# Side-chain substitutions in a minibinder against D-alanyl-D-alanine dipeptidase

The surface covered by this binder was mostly one helix of D-alanyl-D-alanine dipeptidase from Pseudomonadota, a strip of alanines and leucines bordered by polar and charged residues. The 64-residue minibinder lay against it with its first two helices. All structures and binding effects here were computed, not measured.

Target sequence: MRLCLAFFSFFAFFPALADEVTIQSQRPDDFVNVERLIPQIQTDIRYFSANNFVGRRVEGYQEPVCLLTKKTALALKSVVASLISRGLTIKVYDCYRPQEAVNDFVEWAKVLKDTKMRTEFYPSVDKARLFTDGYIAARSGHSRGSTLDLTIIPLGSKIPAEDTKRTLENCTKPKLQRSPDNSLDFGTGFDCFSPVSHPDYLAISAQARANRLLLQLLMEHAGFKPLDTEWWHFTLIEEPYPNTYFDFPVKNQ

Starting binder: MSKERVLYMIDRINDFANEDLSEERKKEFLSTLNIILDSFKKVDNDEEEIEKLEEIIKFVEEKK

Predicted starting complex, target first:
Amino acid sequence: MRLCLAFFSFFAFFPALADEVTIQSQRPDDFVNVERLIPQIQTDIRYFSANNFVGRRVEGYQEPVCLLTKKTALALKSVVASLISRGLTIKVYDCYRPQEAVNDFVEWAKVLKDTKMRTEFYPSVDKARLFTDGYIAARSGHSRGSTLDLTIIPLGSKIPAEDTKRTLENCTKPKLQRSPDNSLDFGTGFDCFSPVSHPDYLAISAQARANRLLLQLLMEHAGFKPLDTEWWHFTLIEEPYPNTYFDFPVKNQ
Amino acid sequence: MSKERVLYMIDRINDFANEDLSEERKKEFLSTLNIILDSFKKVDNDEEEIEKLEEIIKFVEEKK
Repeated sequence: MRLCLAFFSFFAFFPALADEVTIQSQRPDDFVNVERLIPQIQTDIRYFSANNFVGRRVEGYQEPVCLLTKKTALALKSVVASLISRGLTIKVYDCYRPQEAVNDFVEWAKVLKDTKMRTEFYPSVDKARLFTDGYIAARSGHSRGSTLDLTIIPLGSKIPAEDTKRTLENCTKPKLQRSPDNSLDFGTGFDCFSPVSHPDYLAISAQARANRLLLQLLMEHAGFKPLDTEWWHFTLIEEPYPNTYFDFPVKNQ
Repeated sequence: MSKERVLYMIDRINDFANEDLSEERKKEFLSTLNIILDSFKKVDNDEEEIEKLEEIIKFVEEKK
């Protein structure tokens, strides 16, 4: 049974939203750097760099680290264990995302003339519709500390060097024609705002379909739920802070 | 995941007739399928799901 949290919560039920949502700037003691718990993962924190749909470092990212609640980080251990014996591991693109960063996405979306990253991240979507079509939202589950964006990579593979002068490539092209990423083929690049990124989208290669099923099965077995619009996005079902959106910077303490 | 959704996804994986499979791509595909099969077996999936995936694996192994 799919949990529909995103699209209509802001417009359908004012009283529930106004009374039940907490924004908190103080970091709880149980947020951990995931790489310290699971040193076999790789981090490629896209919002710390320019390699994202905004095209610059996003507000709130002070260090390129993956922070999650400890319960969420521990759940990932079984996923990595299932992959390591087969020469694979995971790479995370984003984890905890401060409310400040979400606000930065909203402000960026209002600047309609800033389309420098369109070709790679939203080639088929009018920027003016990113907010109304739900690609950009005023609240993100990532701010609760139990959501991450990830892919599967070959063990020992390297993150391609960032090249801010590269030619941007449409994120729905075949893998060898997309921007470099050491990810297995999932049919699109990370943060490709397109129906092709929906986990159940069929017109991608058989290898990409298999990779999407593999990731989803391993993550669901570990207690995560998928998002039906983003193959990379997963949230722990039993969240420690299900009603709190945190607003502390991404950095080690 | 429901059984119906799992069988649907397996059928979509099975539709690879239009894929060019070098030996390297074949090896990668089989590796992915075997990890999925291991996952089915660990989570008490039913015989139909396992049998369908095993049939795909055998077909890919025997191709050319």

Initially, binder residues M9, I13, F29, T32, I35, I36 and F40 covered the target's A206, A210, L213, L214 and L217. Each variant was made from the working design, meaning the best one so far, and compared with it.

## 1. F40V

With F40V in place, predicted binding rose. In binder helix 2, F40 had rested on target L217, which the smaller valine only grazed. Elsewhere, binder M1 gained contact with target E220, and binder D44 formed a hydrogen bond to target H221. Removing the ring may have let these residues settle closer. F40V was carried forward.

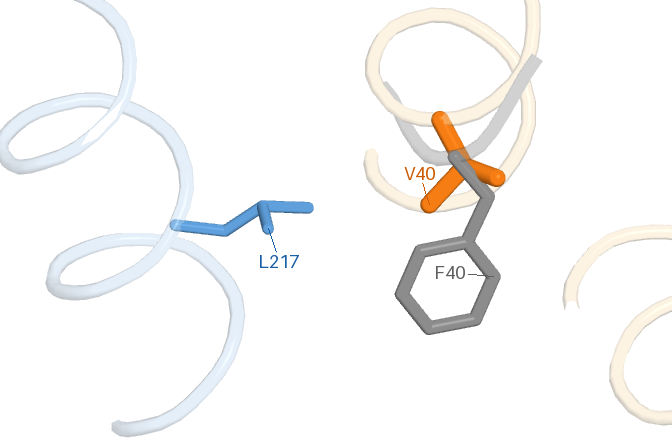
F40V beside target L217, with the old side chain in gray, the new one in orange and the target residue in blue. Dashes in these pictures mark polar contacts in a single prediction; some don't hold up in repeat predictions, and the text doesn't count them.

## 2. E19W/R25Y

The E19W/R25Y variant's predicted engagement with the target faded sharply. In a binder loop, E19 had hydrogen-bonded to the backbone of target A206; tryptophan still touched A206 but lacked that bond. In helix 2, Y25 lost the arginine's faint contact with target Q207. New salt bridges from binder R5 and R12 did not compensate. The lost bond or the added bulk may have been responsible, and the pair was dropped.

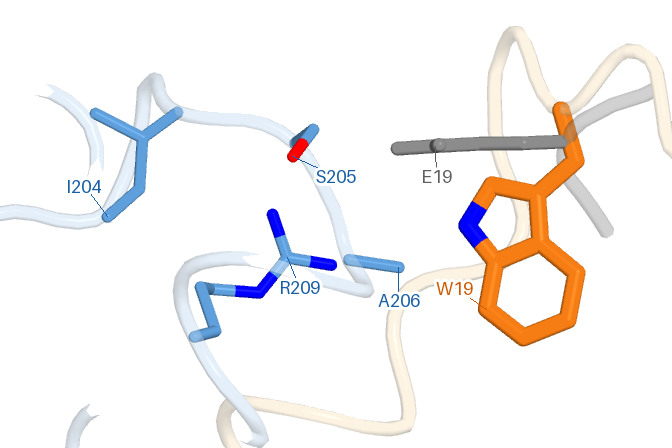
E19W with target I204, S205, A206 and R209.

## 3. I13H

Against the working design, I13H lost on predicted binding. In binder helix 1, isoleucine had covered target A210 and L213, whereas histidine lay against L202 and R209. Leaving the nonpolar strip less covered probably explained the loss, and I13 stayed.

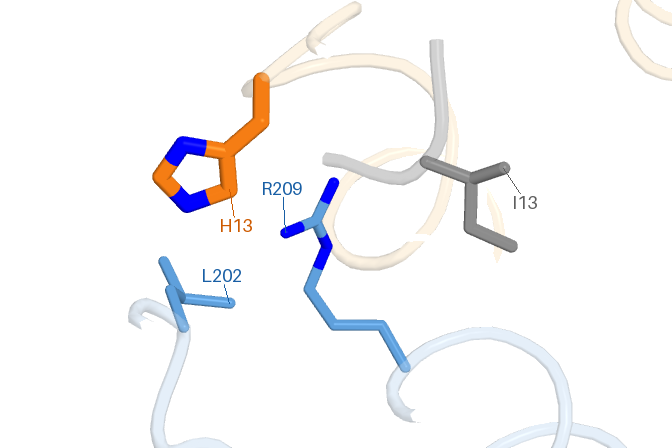
I13H near target L202 and R209, with the old binder superimposed on the new pose.

## 4. I36F

The I36F substitution was predicted to be affinity-enhancing. In binder helix 2, phenylalanine kept the isoleucine's contacts with target L213 and L214 and also reached L217, suggesting that a broad nonpolar ring suited this leucine cluster. Among other shifts, binder R5 moved its salt bridge from target D200 to E220 and hydrogen-bonded to Q216. I36F joined the working design.

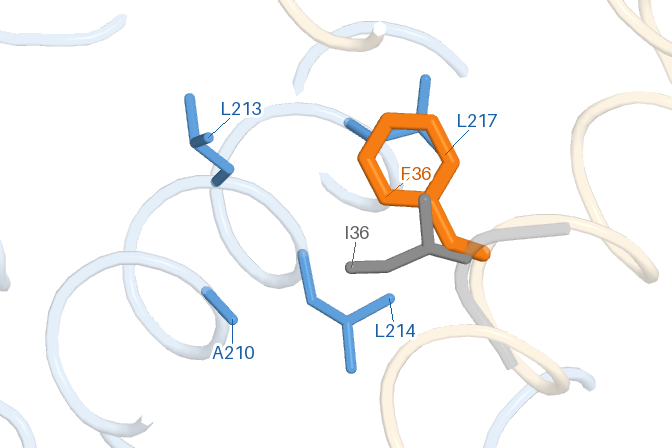
I36F among target A210, L213, L214 and L217.

## 5. R12L

All told, the R12L variant was predicted to bind no differently. In binder helix 1, leucine settled onto target L213, which arginine had only brushed, while binder V6 lost contact with target L217. The two changes may have offset each other, and R12 was retained.

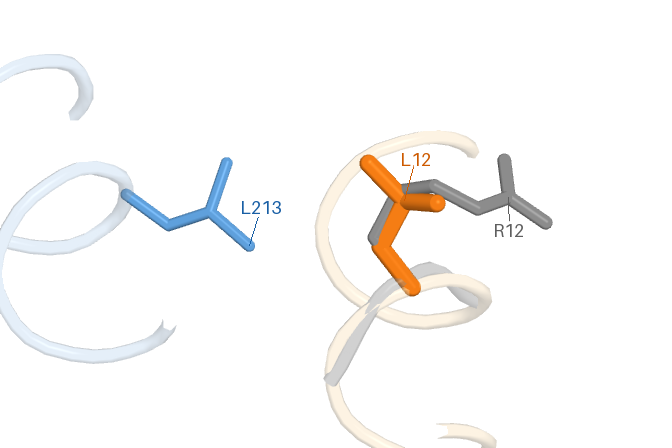
R12L beside target L213.

## 6. F36Y

With F36Y in place, predicted binding fell steeply. The binder's ring left target L213 and L214 and lay against L217 and H221. Binder R5 also lost its hydrogen bond to target Q216. Tyrosine adds only a hydroxyl, but burying that group among leucines is costly, which may have displaced the ring. F36 stayed.

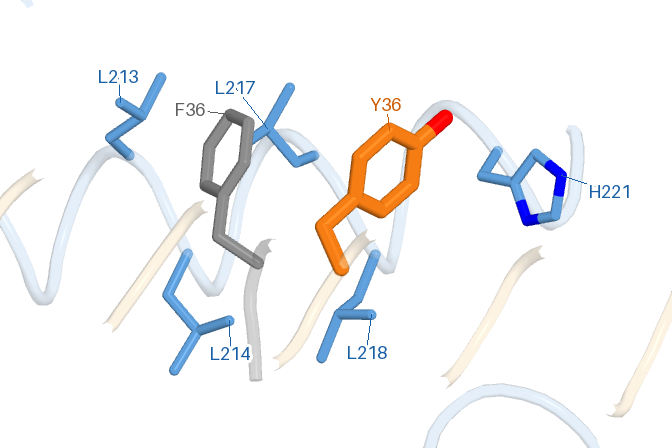
F36Y with target L213, L214, L217, L218 and H221.

## 7. E28D/I35A

The E28D/I35A variant's modelled engagement remained steady. Both substitutions shortened side chains in binder helix 2: D28 scarcely reached target Q207, and A35 kept target L214 but lost R86. Binder F16 and T32 gained contacts with target A210 and N211, respectively, perhaps making up the difference. Neither substitution was kept.

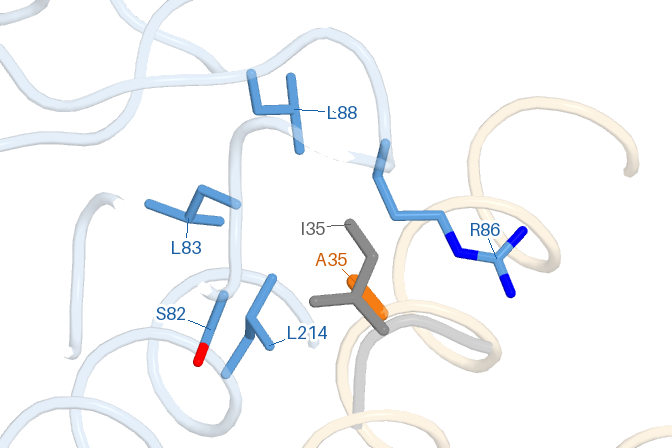
I35A with target S82, L83, R86, L88 and L214.

## 8. F16I/S31F

Against the working design, F16I/S31F won on predicted binding. In binder helix 1, F16 had touched target R209 and L213, whereas isoleucine covered A206, R209 and A210. In helix 2, S31 had lacked a stable partner, but phenylalanine reached target R86 and L88. Binder R12 and I13 also closed onto target L213.

The added nonpolar contact plausibly outweighed the losses, which included a hydrogen bond from binder T32 to target N211. Both substitutions were carried forward, with their separate contributions unknown.

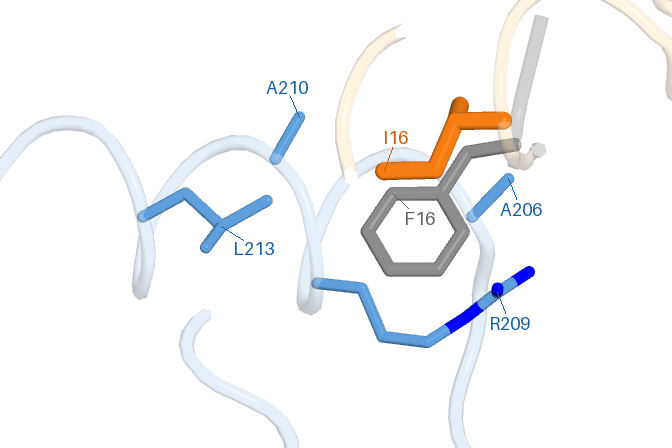
F16I with target A206, R209, A210 and L213.

## 9. I13Y

The I13Y substitution was predicted to be affinity-neutral. Tyrosine kept contact with target L213, added A210, and hydrogen-bonded to the backbone of A210 and L214. Unlike histidine, it remained on the nonpolar strip, but binder F36 lost target L213, possibly cancelling any gain. I13 was retained.

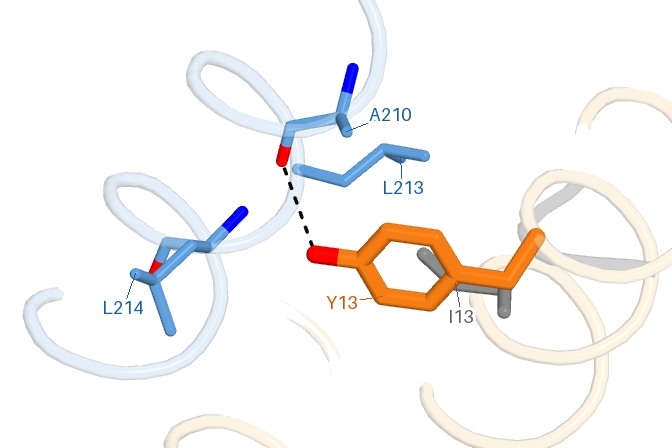
I13Y against target A210, L213 and L214.

## 10. R25G

All told, the R25G variant was expected to bind no differently. Arginine and glycine alike only skimmed target Q207, so this binder side chain apparently contributed little. The working design was unchanged.

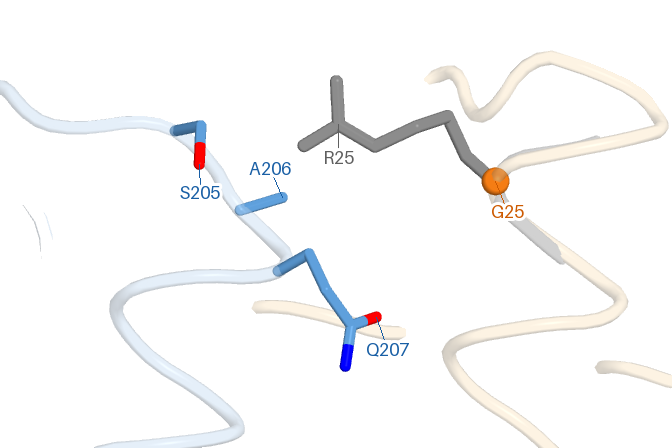
R25G near target S205, A206 and Q207.

## 11. R25E/S39D

With R25E/S39D in place, computed binding stayed level. Binder position 25 remained at the fringe of target Q207 despite its reversed charge. Further along helix 2, D39 preserved the serine's hydrogen bond to target H221, added one to S82, and touched L217 and L218. The cost of placing a charge beside leucines may have absorbed the benefit. The pair was set aside.

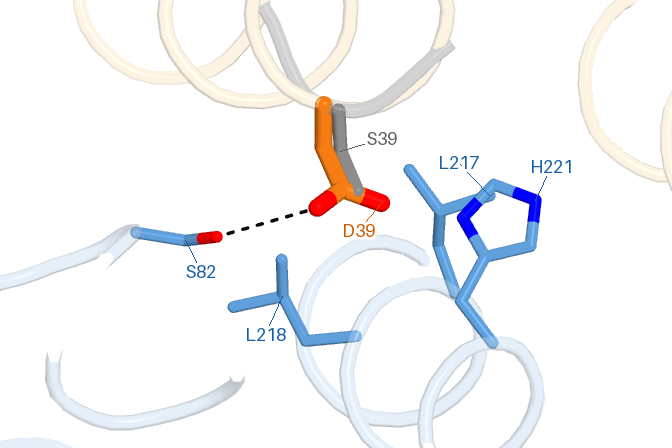
S39D with target S82, L217, L218 and H221.

## 12. S39D/E55K

The S39D/E55K variant's predicted engagement held steady. Binder D39 made the same added contacts as before, while position 55, in helix 3, had no lasting target contact with either side chain. With a different partner substitution, the aspartate's extra contacts again brought no evident gain. Neither change was kept.

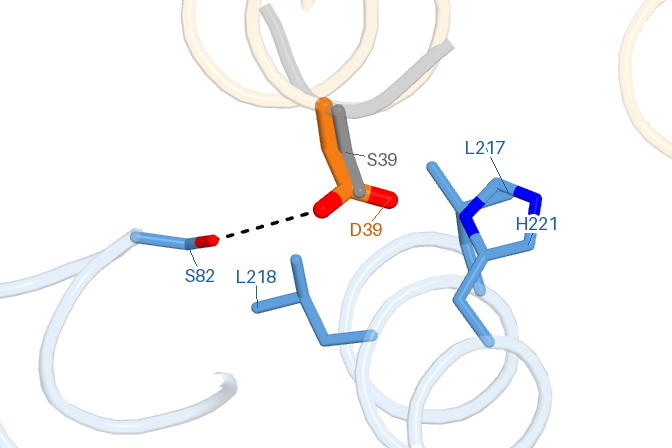
S39D in this variant, surrounded by target S82, L217, L218 and H221.

## 13. V43I/D44K

Against the working design, V43I/D44K tied on predicted binding. In binder helix 2, I43 leaned on target H221 as valine had, while K44 gave up the aspartate's hydrogen bond and packing with that histidine. The bond seemed dispensable, at least alongside I43. The pair was not adopted.

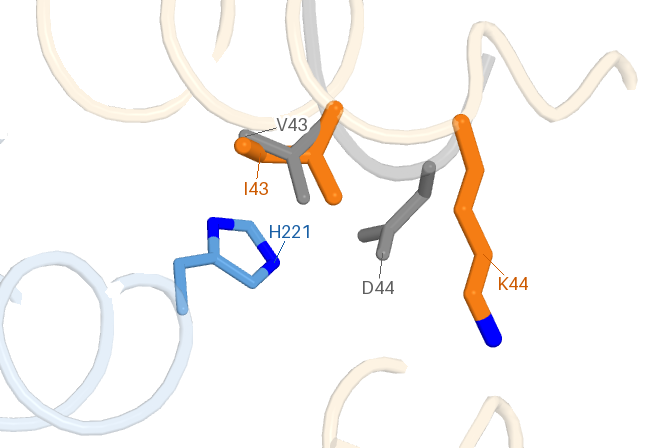
V43I/D44K beside target H221.

## 14. F31L/F36I

The F31L/F36I pair was predicted to be affinity-reducing. Binder L31 still touched target R86 and L88, but I36 no longer reached target L217. Binder M1 also shifted away from L217, and binder R5 lost its hydrogen bond to target Q216. Variant 4 pointed to position 36 as the likelier cause, although F31L was not tested alone. Both phenylalanines stayed.

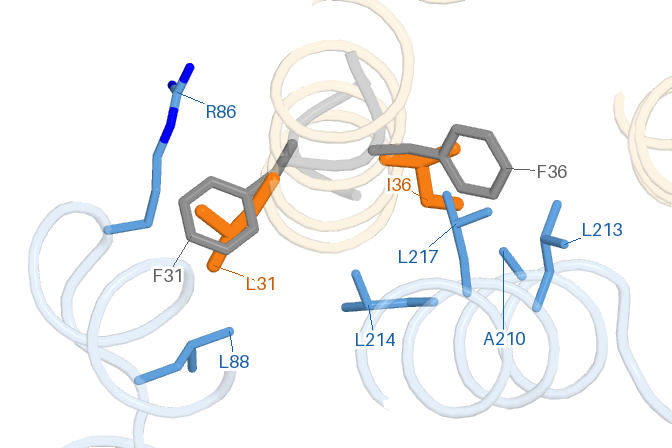
F31L/F36I with target R86, L88, A210, L213, L214 and L217.

## 15. Y8H/I16V

All told, the Y8H/I16V variant was modelled as binding no differently. In binder helix 1, H8 lost a marginal contact with target D200, while V16 kept target A206 and R209 but fell short of A210. The lost contacts appeared to matter little, and neither substitution was carried forward.

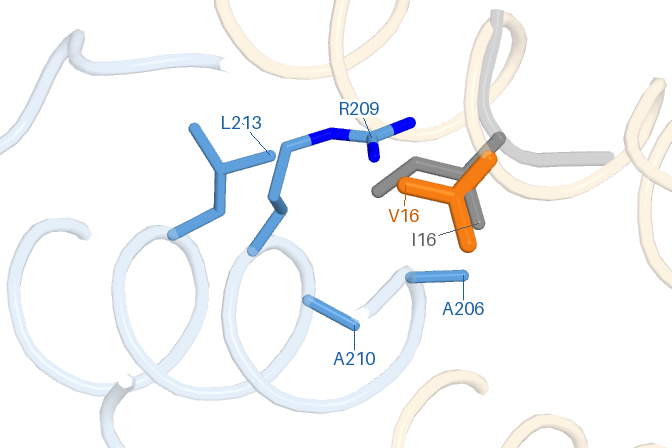
I16V with target A206, R209, A210 and L213.

## 16. V6Q/R12K

With V6Q/R12K in place, predicted binding stayed level. In binder helix 1, Q6 turned a glancing contact with target H221 into a hydrogen bond, and K12 lay on target L213 as arginine had. The new bond may merely have replaced one with water. The pair was set aside.

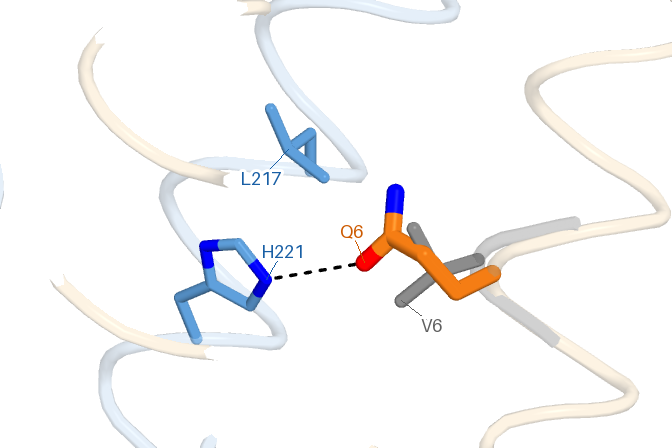
V6Q near target L217 and H221.

## 17. E19Q

The E19Q variant's computed engagement remained steady. The binder loop's salt bridge to target R209 became a hydrogen bond, suggesting that a neutral polar partner sufficed there. E19 was retained.

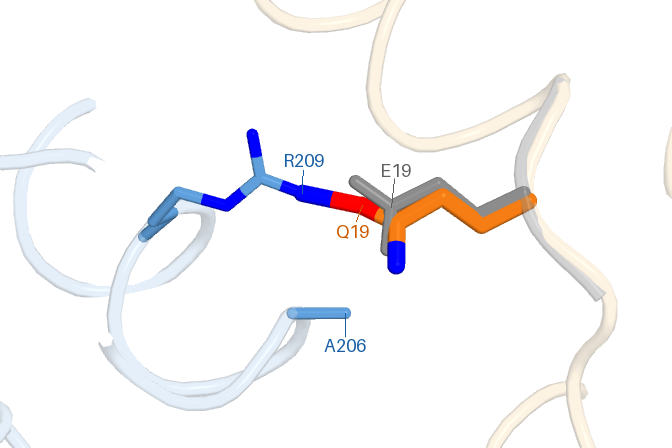
E19Q beside target A206 and R209.

## The resulting design

The best design overall was variant 8, carrying F16I/S31F/I36F/F40V. It was predicted to bind far better than the start, and its interface was modelled with confidence.

Final binder: MSKERVLYMIDRINDIANEDLSEERKKEFLFTLNIFLDSVKKVDNDEEEIEKLEEIIKFVEEKK

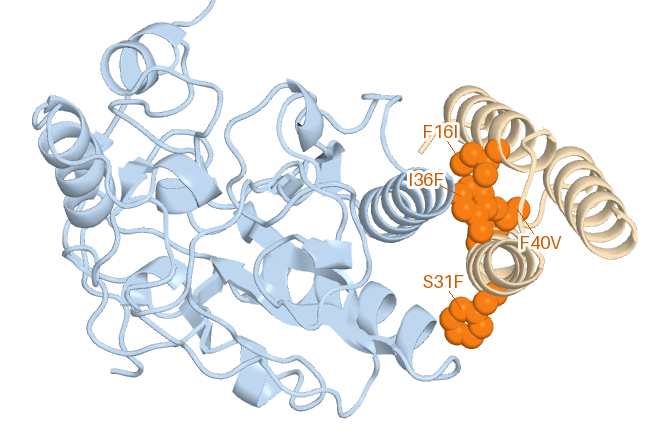
The final complex, with the target in pale blue, the binder in pale orange and the side chains that differ from the start as orange spheres.

## What this target wants from a binder

The predictions favored nonpolar coverage of target A210, L213, L214 and L217. The clearest preferences were phenylalanine at binder position 36, spanning the leucines, and valine over phenylalanine at 40. Binder M9 and I13 covered the strip from helix 1, with tyrosine tolerated at 13. As a pair, binder I16 and F31 were favored too, bringing hydrophobic side chains to target A206 at one end and R86 and L88 at the other.

Around this core, polar binder residues met polar target partners: R5 with E220, E19 with R209, T32 with Q207, D38 with R86, and S39 with H221. Variants with extra hydrogen bonds from binder positions 6, 13 or 39 showed no predicted gain. The predictions disfavored tyrosine at 36 and the bulky E19W/R25Y pair most strongly, followed by histidine at 13 and the smaller isoleucine at 36.